The surface this binder covers is mostly a patch of β-strands, greasy in the middle, ringed by polar loops and bordered by a short stretch of helix and the chain's tail. It belongs to a DUF4143 domain-containing protein from an unclassified Ketobacter. Everything said here about structure and binding is computed, not measured.

Target sequence: MDQYEVGYVLETDSGFIAMETKLSATVRKSDFRGIERFARHVEQHFHSGILFYDGDHVLPFGEKLWAVPIACMWSGQ

The binder is a nanobody, numbered straight along its chain.

Starting binder sequence: QVQLVESGGGLVQAGDSLRLSCAASGLTGTILAMGWFRQAPGREREFVASIERSGTTRYGTDSVKGRFAISRDNAKNTMYLQMNSLKPEDTAVYYCAAAVRSRSGIPEDYWGQGTQVTVSS

Here is the predicted structure of the unmutated complex.
């Protein structure tokens, strides 16, 4: 039996934000597999999926899914 | 409340140009990136173009490269998609989206309502 694995989940008034971290500069759609499994589990309560990675660019990966540089986790405003 | 409002869609002839706008309001944080997606009837939503806070742009397919140009006006928090040499295949609802870093530091996804672009032969 496979288990759901996401690094972090934040519950907000708008729903759940699922977050993962990948220590690589390369991101593929398959890197969101855990986030997507979580999203199916919580259905309409899912807000956003964020993949933090060791790259420099903010990349959209479809509806509600973004890859974001790890450095952005501690940037001000 | 963060809102994205699209405008500029419409009915045009093949070969025409259109400029789409997406104005962001109600921001409580920093826009990390904005982008355009499109969805034609019976097809999956397709990535068109994106622009980051740094100004770096990306385009989704070879069919839009060289014809479409994404840009933004940071002072107005408005993103634009200049669409030139339009083809019937470009007919779709065009959606803007943004990743906005909230006051809590967590990026959040926002979408506009969509604007229809129809290109007739």
């Amino acid at each position: 039996m496979d288990q759901y694995e996401v690094g972090y989940v934040l519950e907000t008034d708008s729903g759940f934000i699922a977050m993962e971290t990948k220590l690589s500069a390369t991101v593929r759609k398959s890197d969101f597999r855990g986030i997507e499994r979580f999203a199916r589990h919580v259905e309409q309560h899912f807000h956003s999926g964020i993949l933090f990675y060791d790259g420099d660019h903010v990349l959209p990966f479809g509806e509600k899914l973004w890859a974001v540089p790890i450095a952005c986790m501690w940037s001000g405003q | 409340q963060v809102q994205l409002v699209e405008s500029g869609g419409g009915l045009v002839q093949a070969g025409d140009s259109l400029r789409l706008s997406c104005a962001a309001s109600g921001l409580t944080g920093t826009i990390l990136a904005m982008g355009w997606f499109r969805q034609a009837p019976g097809r999956e939503r397709e990535f068109v173009a994106s622009i980051e806070r740094s100004g770096t742009t990306r385009y989704g397919t070879d069919s839009v490269k060289g014809r479409f140009a994404i840009s933004r006006d940071n002072a107005k928090n408005t993103m634009y998609l200049q669409m030139n040499s339009l083809k019937p295949e470009d007919t779709a609802v065009y959606y803007c989206a943004a990743a906005v870093r909230s006051r809590s530091g967590i990026p959040e996804d926002y979408w506009g309502q969509g604007t229809q672009v129809t290109v007739s032969s």

In the starting model, the binder's third loop (CDR3) does most of the work. I106 and P107 sit on the target's greasy strands (L10, I17, M19, I50, F52, V68), while A99 and D109 meet the target's W66. In CDR2, E52 hydrogen-bonds to the target's H57. This design is the first baseline, and a mutant replaces it only when it is predicted to bind better.

The first mutant carries R101E. In the baseline, R101 in CDR3 hydrogen-bonds through its side chain to the backbone of the target's C72, M73 and S75, and rests on M73. What R101E does, basically, is reduce predicted binding by a large margin. The model can't place E101 reliably, but reversing the charge probably doesn't suit this spot. The baseline stays.

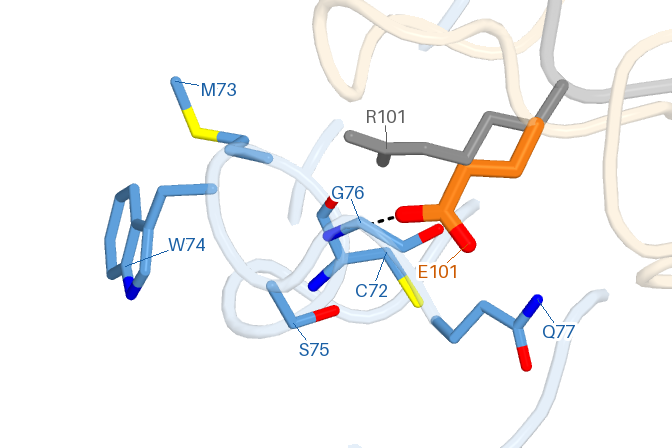
R101E, with the old side chain in gray, the new one in orange and target residues C72, M73 and S75 among those in blue. In every panel, a dashed line is a polar contact in that particular model; the description keeps to bonds found in a majority of the models.

Next come two CDR2 replacements, S50G and E52F. S50 touches the target's P60; E52 hydrogen-bonds to H57 and to the backbone of V58. If S50G and E52F were made, binding would probably be compromised, plainly so. Neither new residue settles in a trustworthy position. Phenylalanine can't offer the hydrogen bonds of E52's acid, a likely part of the cost, though the pair isn't separated. The baseline stays.

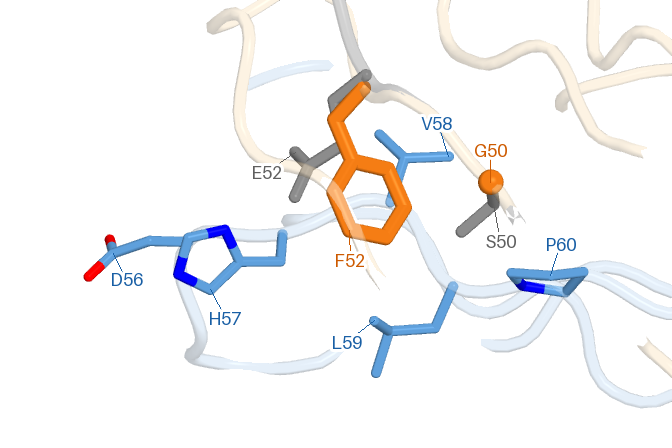
E52F and S50G laid onto the earlier design's pose, near target residues H57, V58 and P60.

This mutant combines three CDR3 replacements: R101G, G105S and E108Y. R101 holds the helix backbone as before, G105 is only just in reach of the target's C72, and E108 lies against I17 and H47. The thing to know about this trio is that it is predicted to weaken the interaction with the target greatly. With no dependable placement for any of the three, the blame can't be divided; losing R101's hydrogen bonds may contribute. The baseline stays.

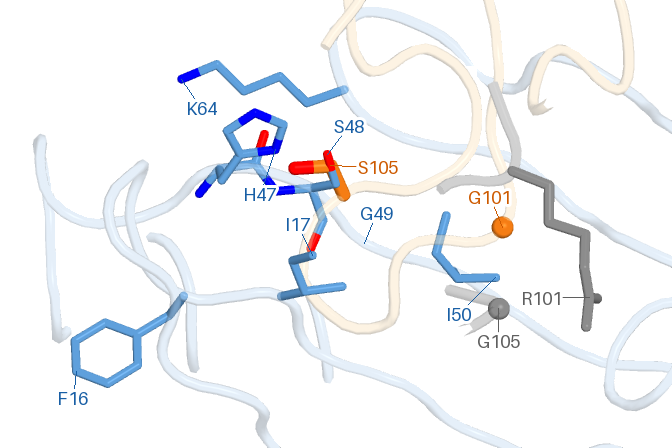
R101G and G105S laid onto the earlier design's pose, with target residues including I17, H47 and K64.

E108D is a single replacement in CDR3, keeping the acid but shortening it. E108 packs against the target's I17 and H47. Mutant E108D: predicted affinity loss, of plain size. The model is unsure where D108 goes, and the shorter side chain perhaps covers these neighbors less well. The baseline stays.

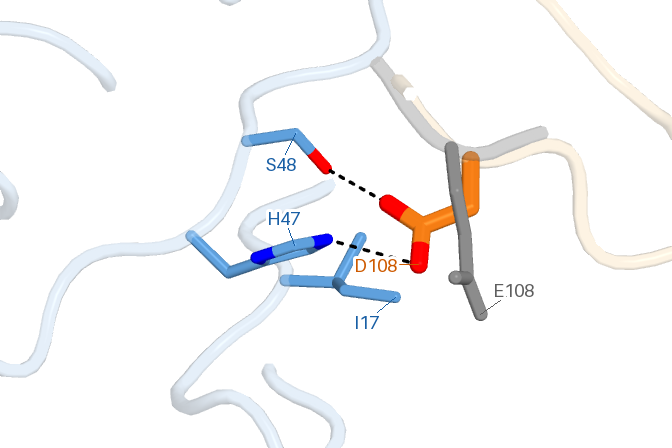
E108D, with target residues I17, H47 and S48.

A99L, also in CDR3, enlarges a small side chain that rests on the target's W66. What A99L does, basically, is boost predicted binding, and by a large margin. L99 still packs on W66, and E108 now hydrogen-bonds to H47, while L32, A33 and F37 each give up a contact. Leucine's larger greasy surface probably suits the tryptophan better. A99L is carried forward into the new baseline.

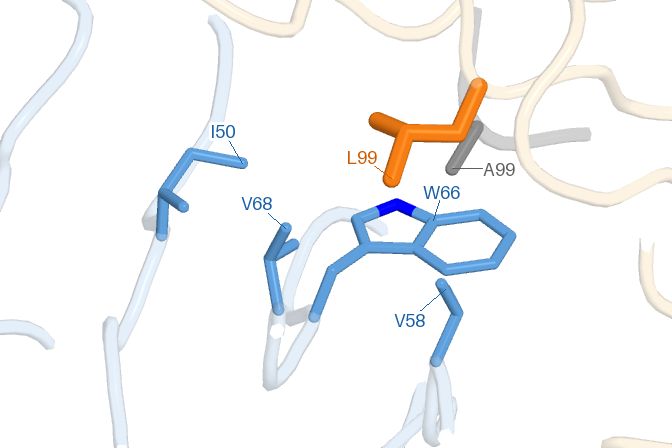
A99L, with target residues including W66 and V58.

T56Y sits in CDR2, where T56 packs on the target's H57. If T56Y were made, binding would probably be about the same. Y56 packs on H57 too, but R58 lets go of that histidine, so the two changes may cancel. The baseline keeps T56.

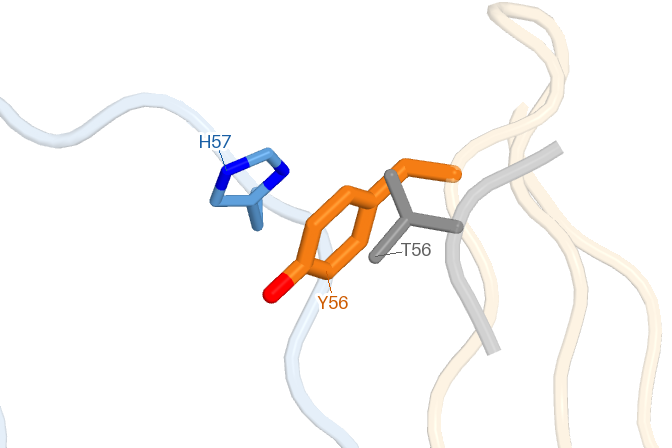
T56Y, with target residue H57.

Now T56Y appears together with P107V and E108F. T56 touches H57, P107 covers the target's I50 and F52, and E108 packs on I17 and H47 while hydrogen-bonding to H47. The thing to know about this trio is that it is predicted to strengthen the interaction with the target, clearly though not enormously. V107 adds M73 to its contacts, and F108 reaches T12 and S14 as well as I17 and H47. A greasy ring over I17 is a plausible help, but the credit belongs to the three as a set. All three are carried forward.

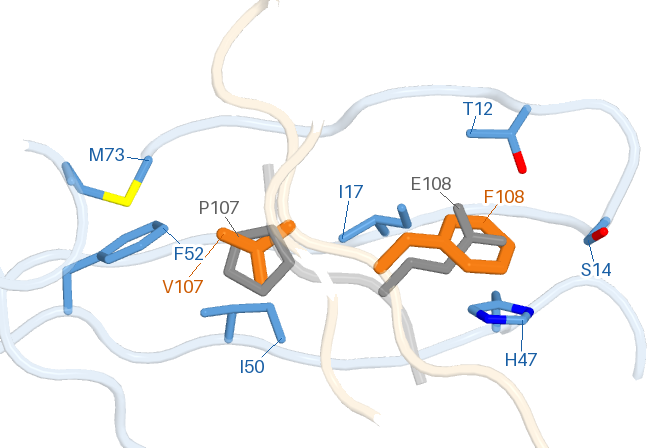
E108F and P107V, with target residues including I17, H47, I50 and M73.

The next mutant has Y56S, V107F and F108E. In the baseline, Y56 packs on H57, V107 on I50, F52 and M73, and F108 on T12, S14, I17 and H47. Mutant Y56S, V107F, F108E: predicted affinity loss, of plain size. F107 actually gains neighbors, V68 and C72, but S56 hardly reaches H57 and E108 keeps only H47. Those lost contacts probably outweigh the gain. The baseline stays.

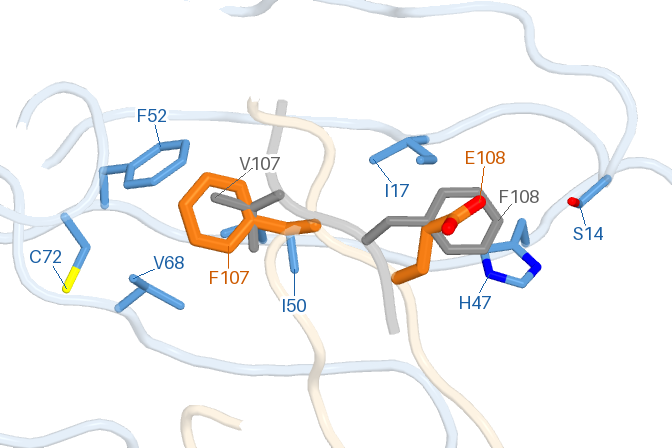
V107F and F108E, with target residues including I17, H47, F52 and C72.

Y56I and F108E come together here, again changing the residues that meet H57 and the T12, S14, I17 and H47 group. What this pair does, basically, is reduce predicted binding by a large margin. I56 is left at the edge of H57, and E108 touches I17 alone. Swapping an aromatic ring for an acid on a partly greasy patch likely hurts, though Y56I may share the cost. The baseline stays.

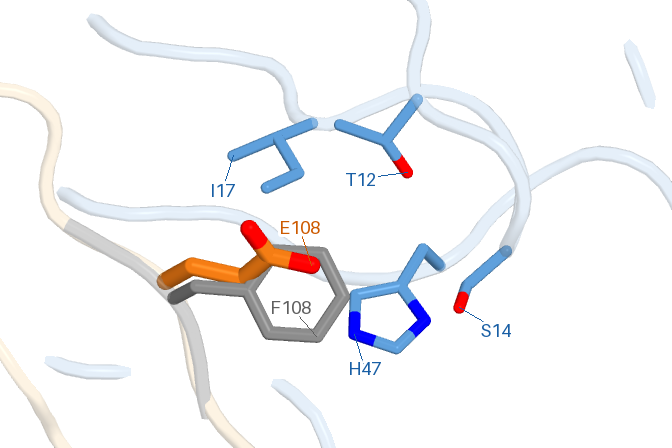
F108E, with target residues T12, S14, I17 and H47.

This mutant pairs Y56P with I106T. Y56 packs on H57, and I106, in CDR3, packs on the target's L10. If both were made, binding would probably be compromised, to a plain degree. Yet P56 still meets H57, T106 still meets L10, and R58 even gains H57, so the contacts don't explain the drop. Threonine's greater polarity beside a leucine is one possible reason. The baseline stays.

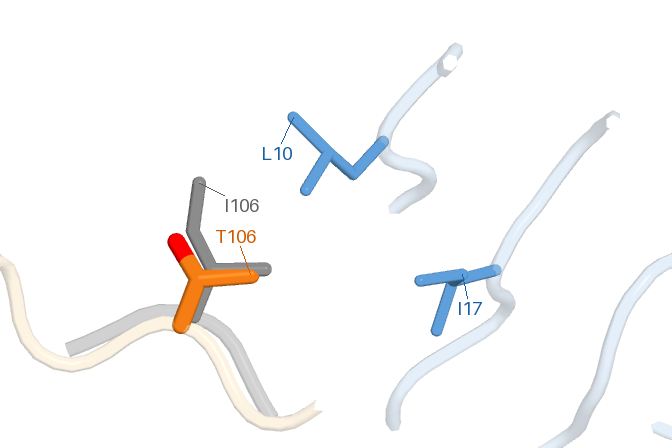
I106T, with target residues L10 and I17.

L32R, L99I and F108M are tried as a set. L32, in CDR1, packs on C72; L99 packs on W66; F108 covers T12, S14, I17 and H47. The thing to know about this set is that it is predicted to weaken the interaction with the target greatly. None of the new side chains can be located with confidence. L32R puts a charge where a greasy side chain sat, which may matter, but the effects can't be untangled. The baseline stays.

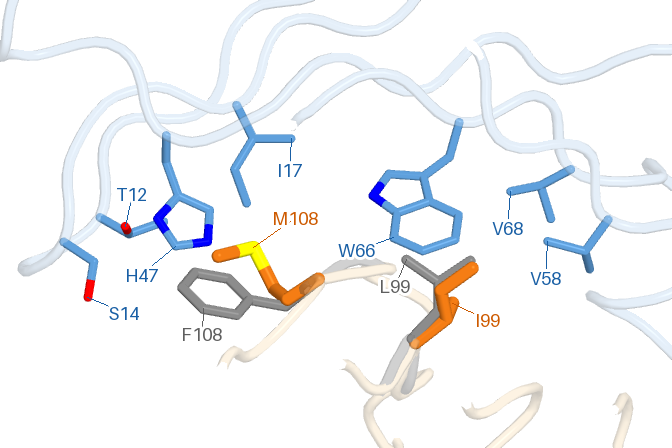
L99I and F108M laid onto the earlier design's pose, with target residues including I17, H47 and W66.

R58Y, in CDR2, joins D109S, in CDR3. R58 packs on the target's L59; D109 hydrogen-bonds to H47 and S48 and packs on W66. Mutant R58Y, D109S: predicted affinity loss, and a large one. Y58 keeps L59, but S109 holds on only through its backbone hydrogen bond to H47. The small serine probably leaves W66 uncovered. The baseline stays.

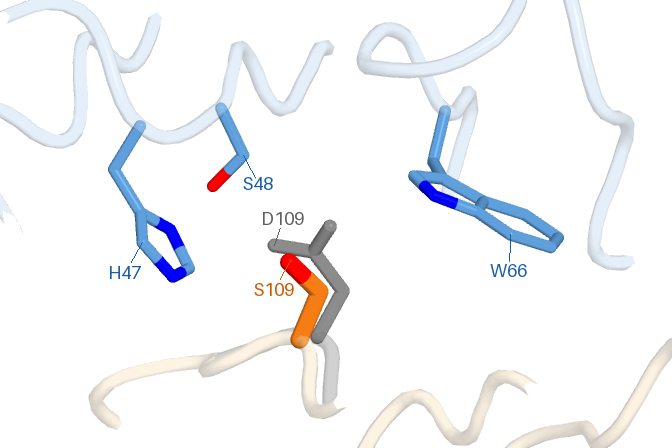
D109S, with target residues H47, S48 and W66.

I106Y and D109V follow as a pair, at the residues that meet L10 and the H47, S48 and W66 cluster. What this pair does, basically, is reduce predicted binding, plainly but not drastically. Y106 gains M19, while V109 makes only marginal contact with its surroundings. Valine's side chain can't hydrogen-bond, a likely cost here. The baseline stays.

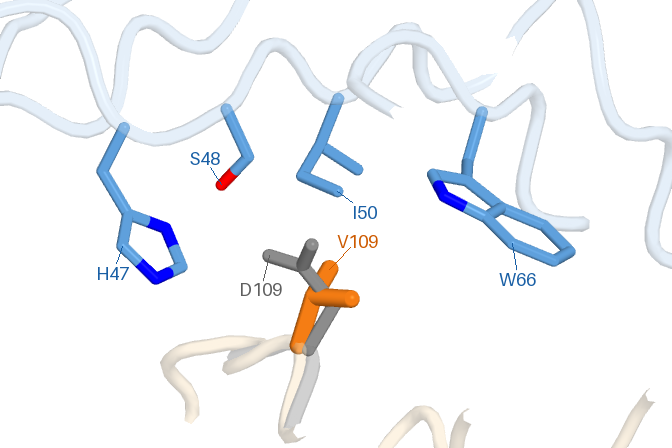
D109V, with target residues H47, S48, I50 and W66.

Y56S, R58Y and V107F now change together, at the residues that touch H57, L59, and the I50, F52 and M73 group. If all three were made, binding would probably be compromised, to a plain degree. S56 nearly loses H57, yet Y58 hydrogen-bonds to it, and F107 reaches V68 and C72. On balance, the contacts don't account for the result. The baseline stays.

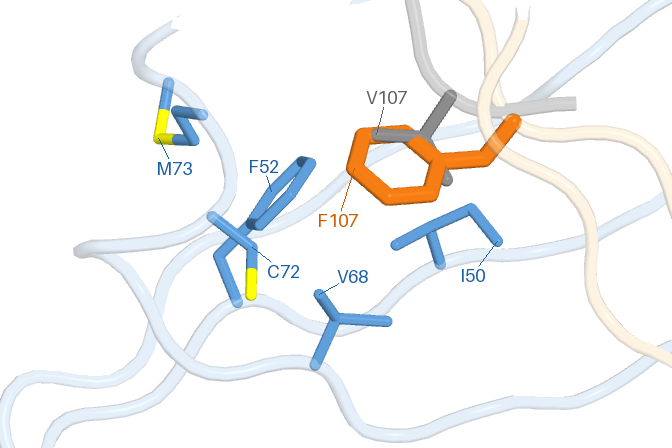
V107F, with target residues including I50, F52, V68 and M73.

V107Y stands alone, placing a large ring where V107 packs on I50, F52 and M73. The thing to know about V107Y is that it is predicted to weaken the interaction with the target, by a plain margin. Y107 picks up V68 and hydrogen bonds to S48 and the backbone of C72, so the contact list alone would suggest otherwise. Perhaps its bulk disturbs the fit: L32 loses C72, and A97 loses W66. The baseline stays.

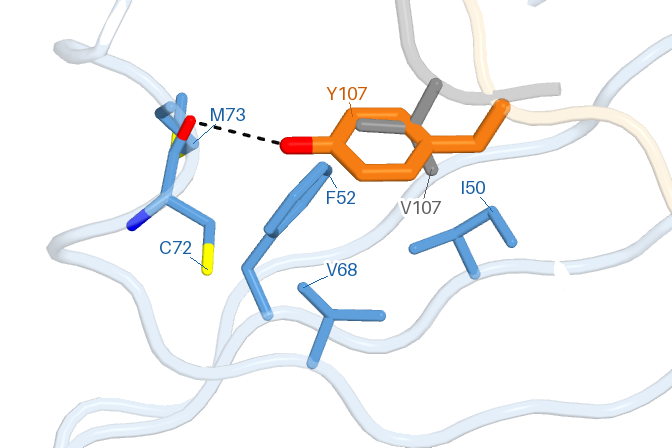
V107Y, with target residues including I50, F52, V68 and C72.

A33G, Y56N and I106Y form the next mutant. A33, in CDR1, packs on the target's V58, Y56 on H57 and I106 on L10. Mutant A33G, Y56N, I106Y: predicted affinity loss, and a large one. The new positions are too uncertain to read. Removing Y56's aromatic ring may contribute, but nothing here isolates it. The baseline stays.

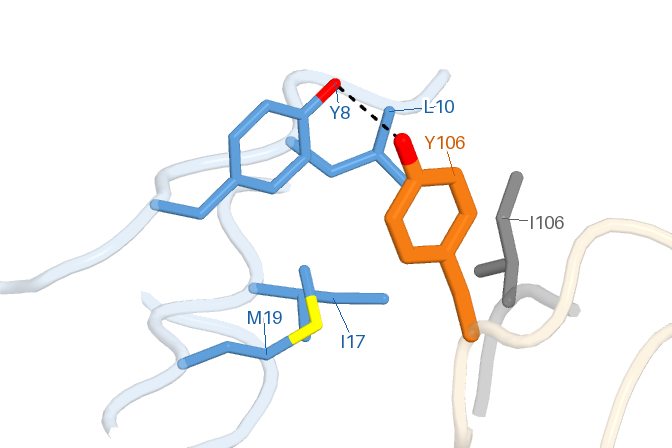
I106Y, with target residues including L10, I17 and M19.

R53N, L99Y and F108I are combined here. R53, in CDR2, packs on Q77 and hydrogen-bonds to its backbone; L99 meets W66; F108 covers T12, S14, I17 and H47. What this set does, basically, is reduce predicted binding by a large margin. The model offers no reliable view of the replacements. Asparagine is shorter than arginine and may not reach Q77, but that is only one candidate cause. The baseline stays.

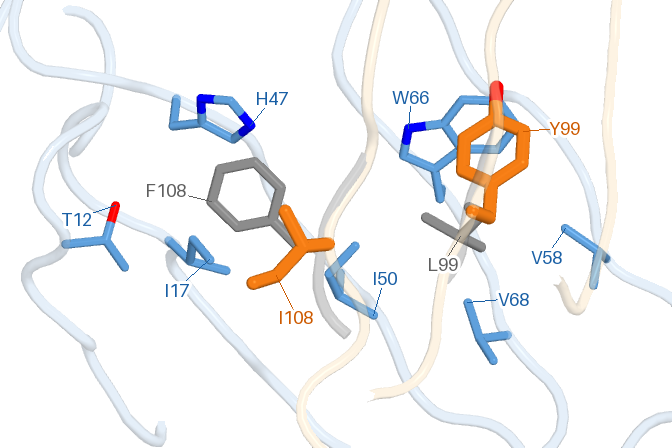
L99Y and F108I laid onto the earlier design's pose, with target residues including I17, H47 and W66.

R101G and D109Y come as a pair. R101 hydrogen-bonds to the backbone of C72 and S75 and packs on M73; D109 hydrogen-bonds to H47 and S48 and packs on W66. If both were made, binding would probably be improved, by a plain margin. G101 keeps little more than a brush with G76, but R103 now packs on G76 and Q77. Y109 packs on H47, S48 and W66, and its side chain hydrogen-bonds to W66 and the backbone of E63. An aromatic side chain that can also hydrogen-bond probably suits this spot, though the pair shares the credit. Both are carried forward.

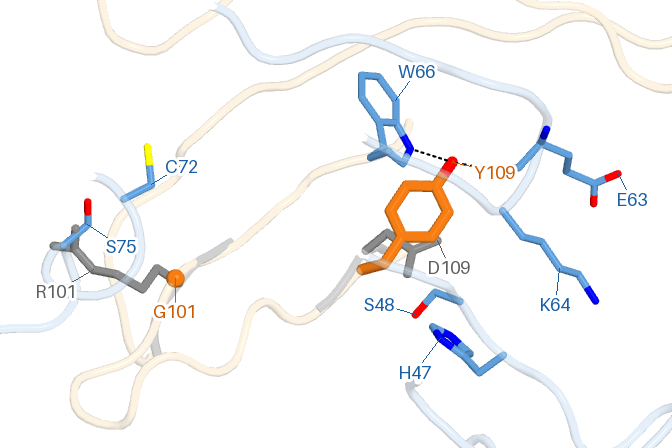
D109Y and R101G, with target residues including H47, E63, W66 and C72.

This mutant is the overall best, predicted to bind far better than the start. It carries T56Y, A99L, R101G, P107V, E108F and D109Y.

Final binder sequence: QVQLVESGGGLVQAGDSLRLSCAASGLTGTILAMGWFRQAPGREREFVASIERSGYTRYGTDSVKGRFAISRDNAKNTMYLQMNSLKPEDTAVYYCAALVGSRSGIVFYYWGQGTQVTVSS

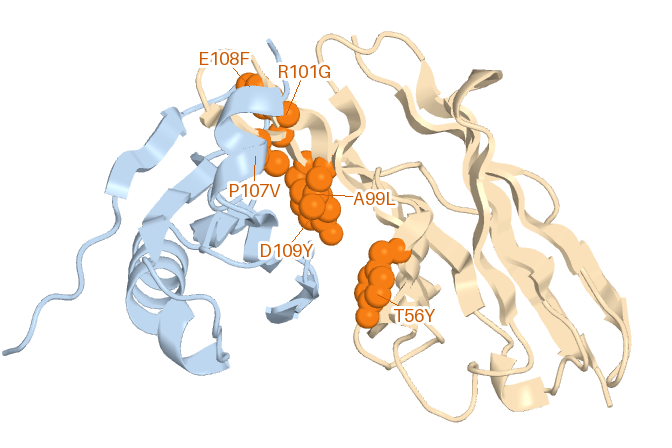
The whole final complex, target in pale blue and binder in pale orange, with the side chains that differ from the start as orange spheres.

What does this target want from a binder? The predictions favor a greasy CDR3 core with polar contacts around it. The clearest lesson is at position 99, where leucine alone brings a large predicted gain against the target's W66. At 107, valine suits I50 and F52; tyrosine alone is worse, and phenylalanine appears only in losing sets. At 108, phenylalanine belongs to a winning trio, and shortening the original glutamate to aspartate costs binding. At 109, tyrosine looks best, with serine and valine both in losing pairs. I106 is best left alone, since threonine and tyrosine fare badly there, though always in company.

In CDR2, E52 is worth keeping for its hydrogen bonds to H57 and V58, and tyrosine at 56 is harmless by itself and part of the best design. Position 101 calls for care: glutamate is strongly disfavored, while glycine fails in one set and succeeds beside D109Y. What to avoid, then, is a negative charge at 101, bulky rings at 107, and small side chains where W66 needs covering.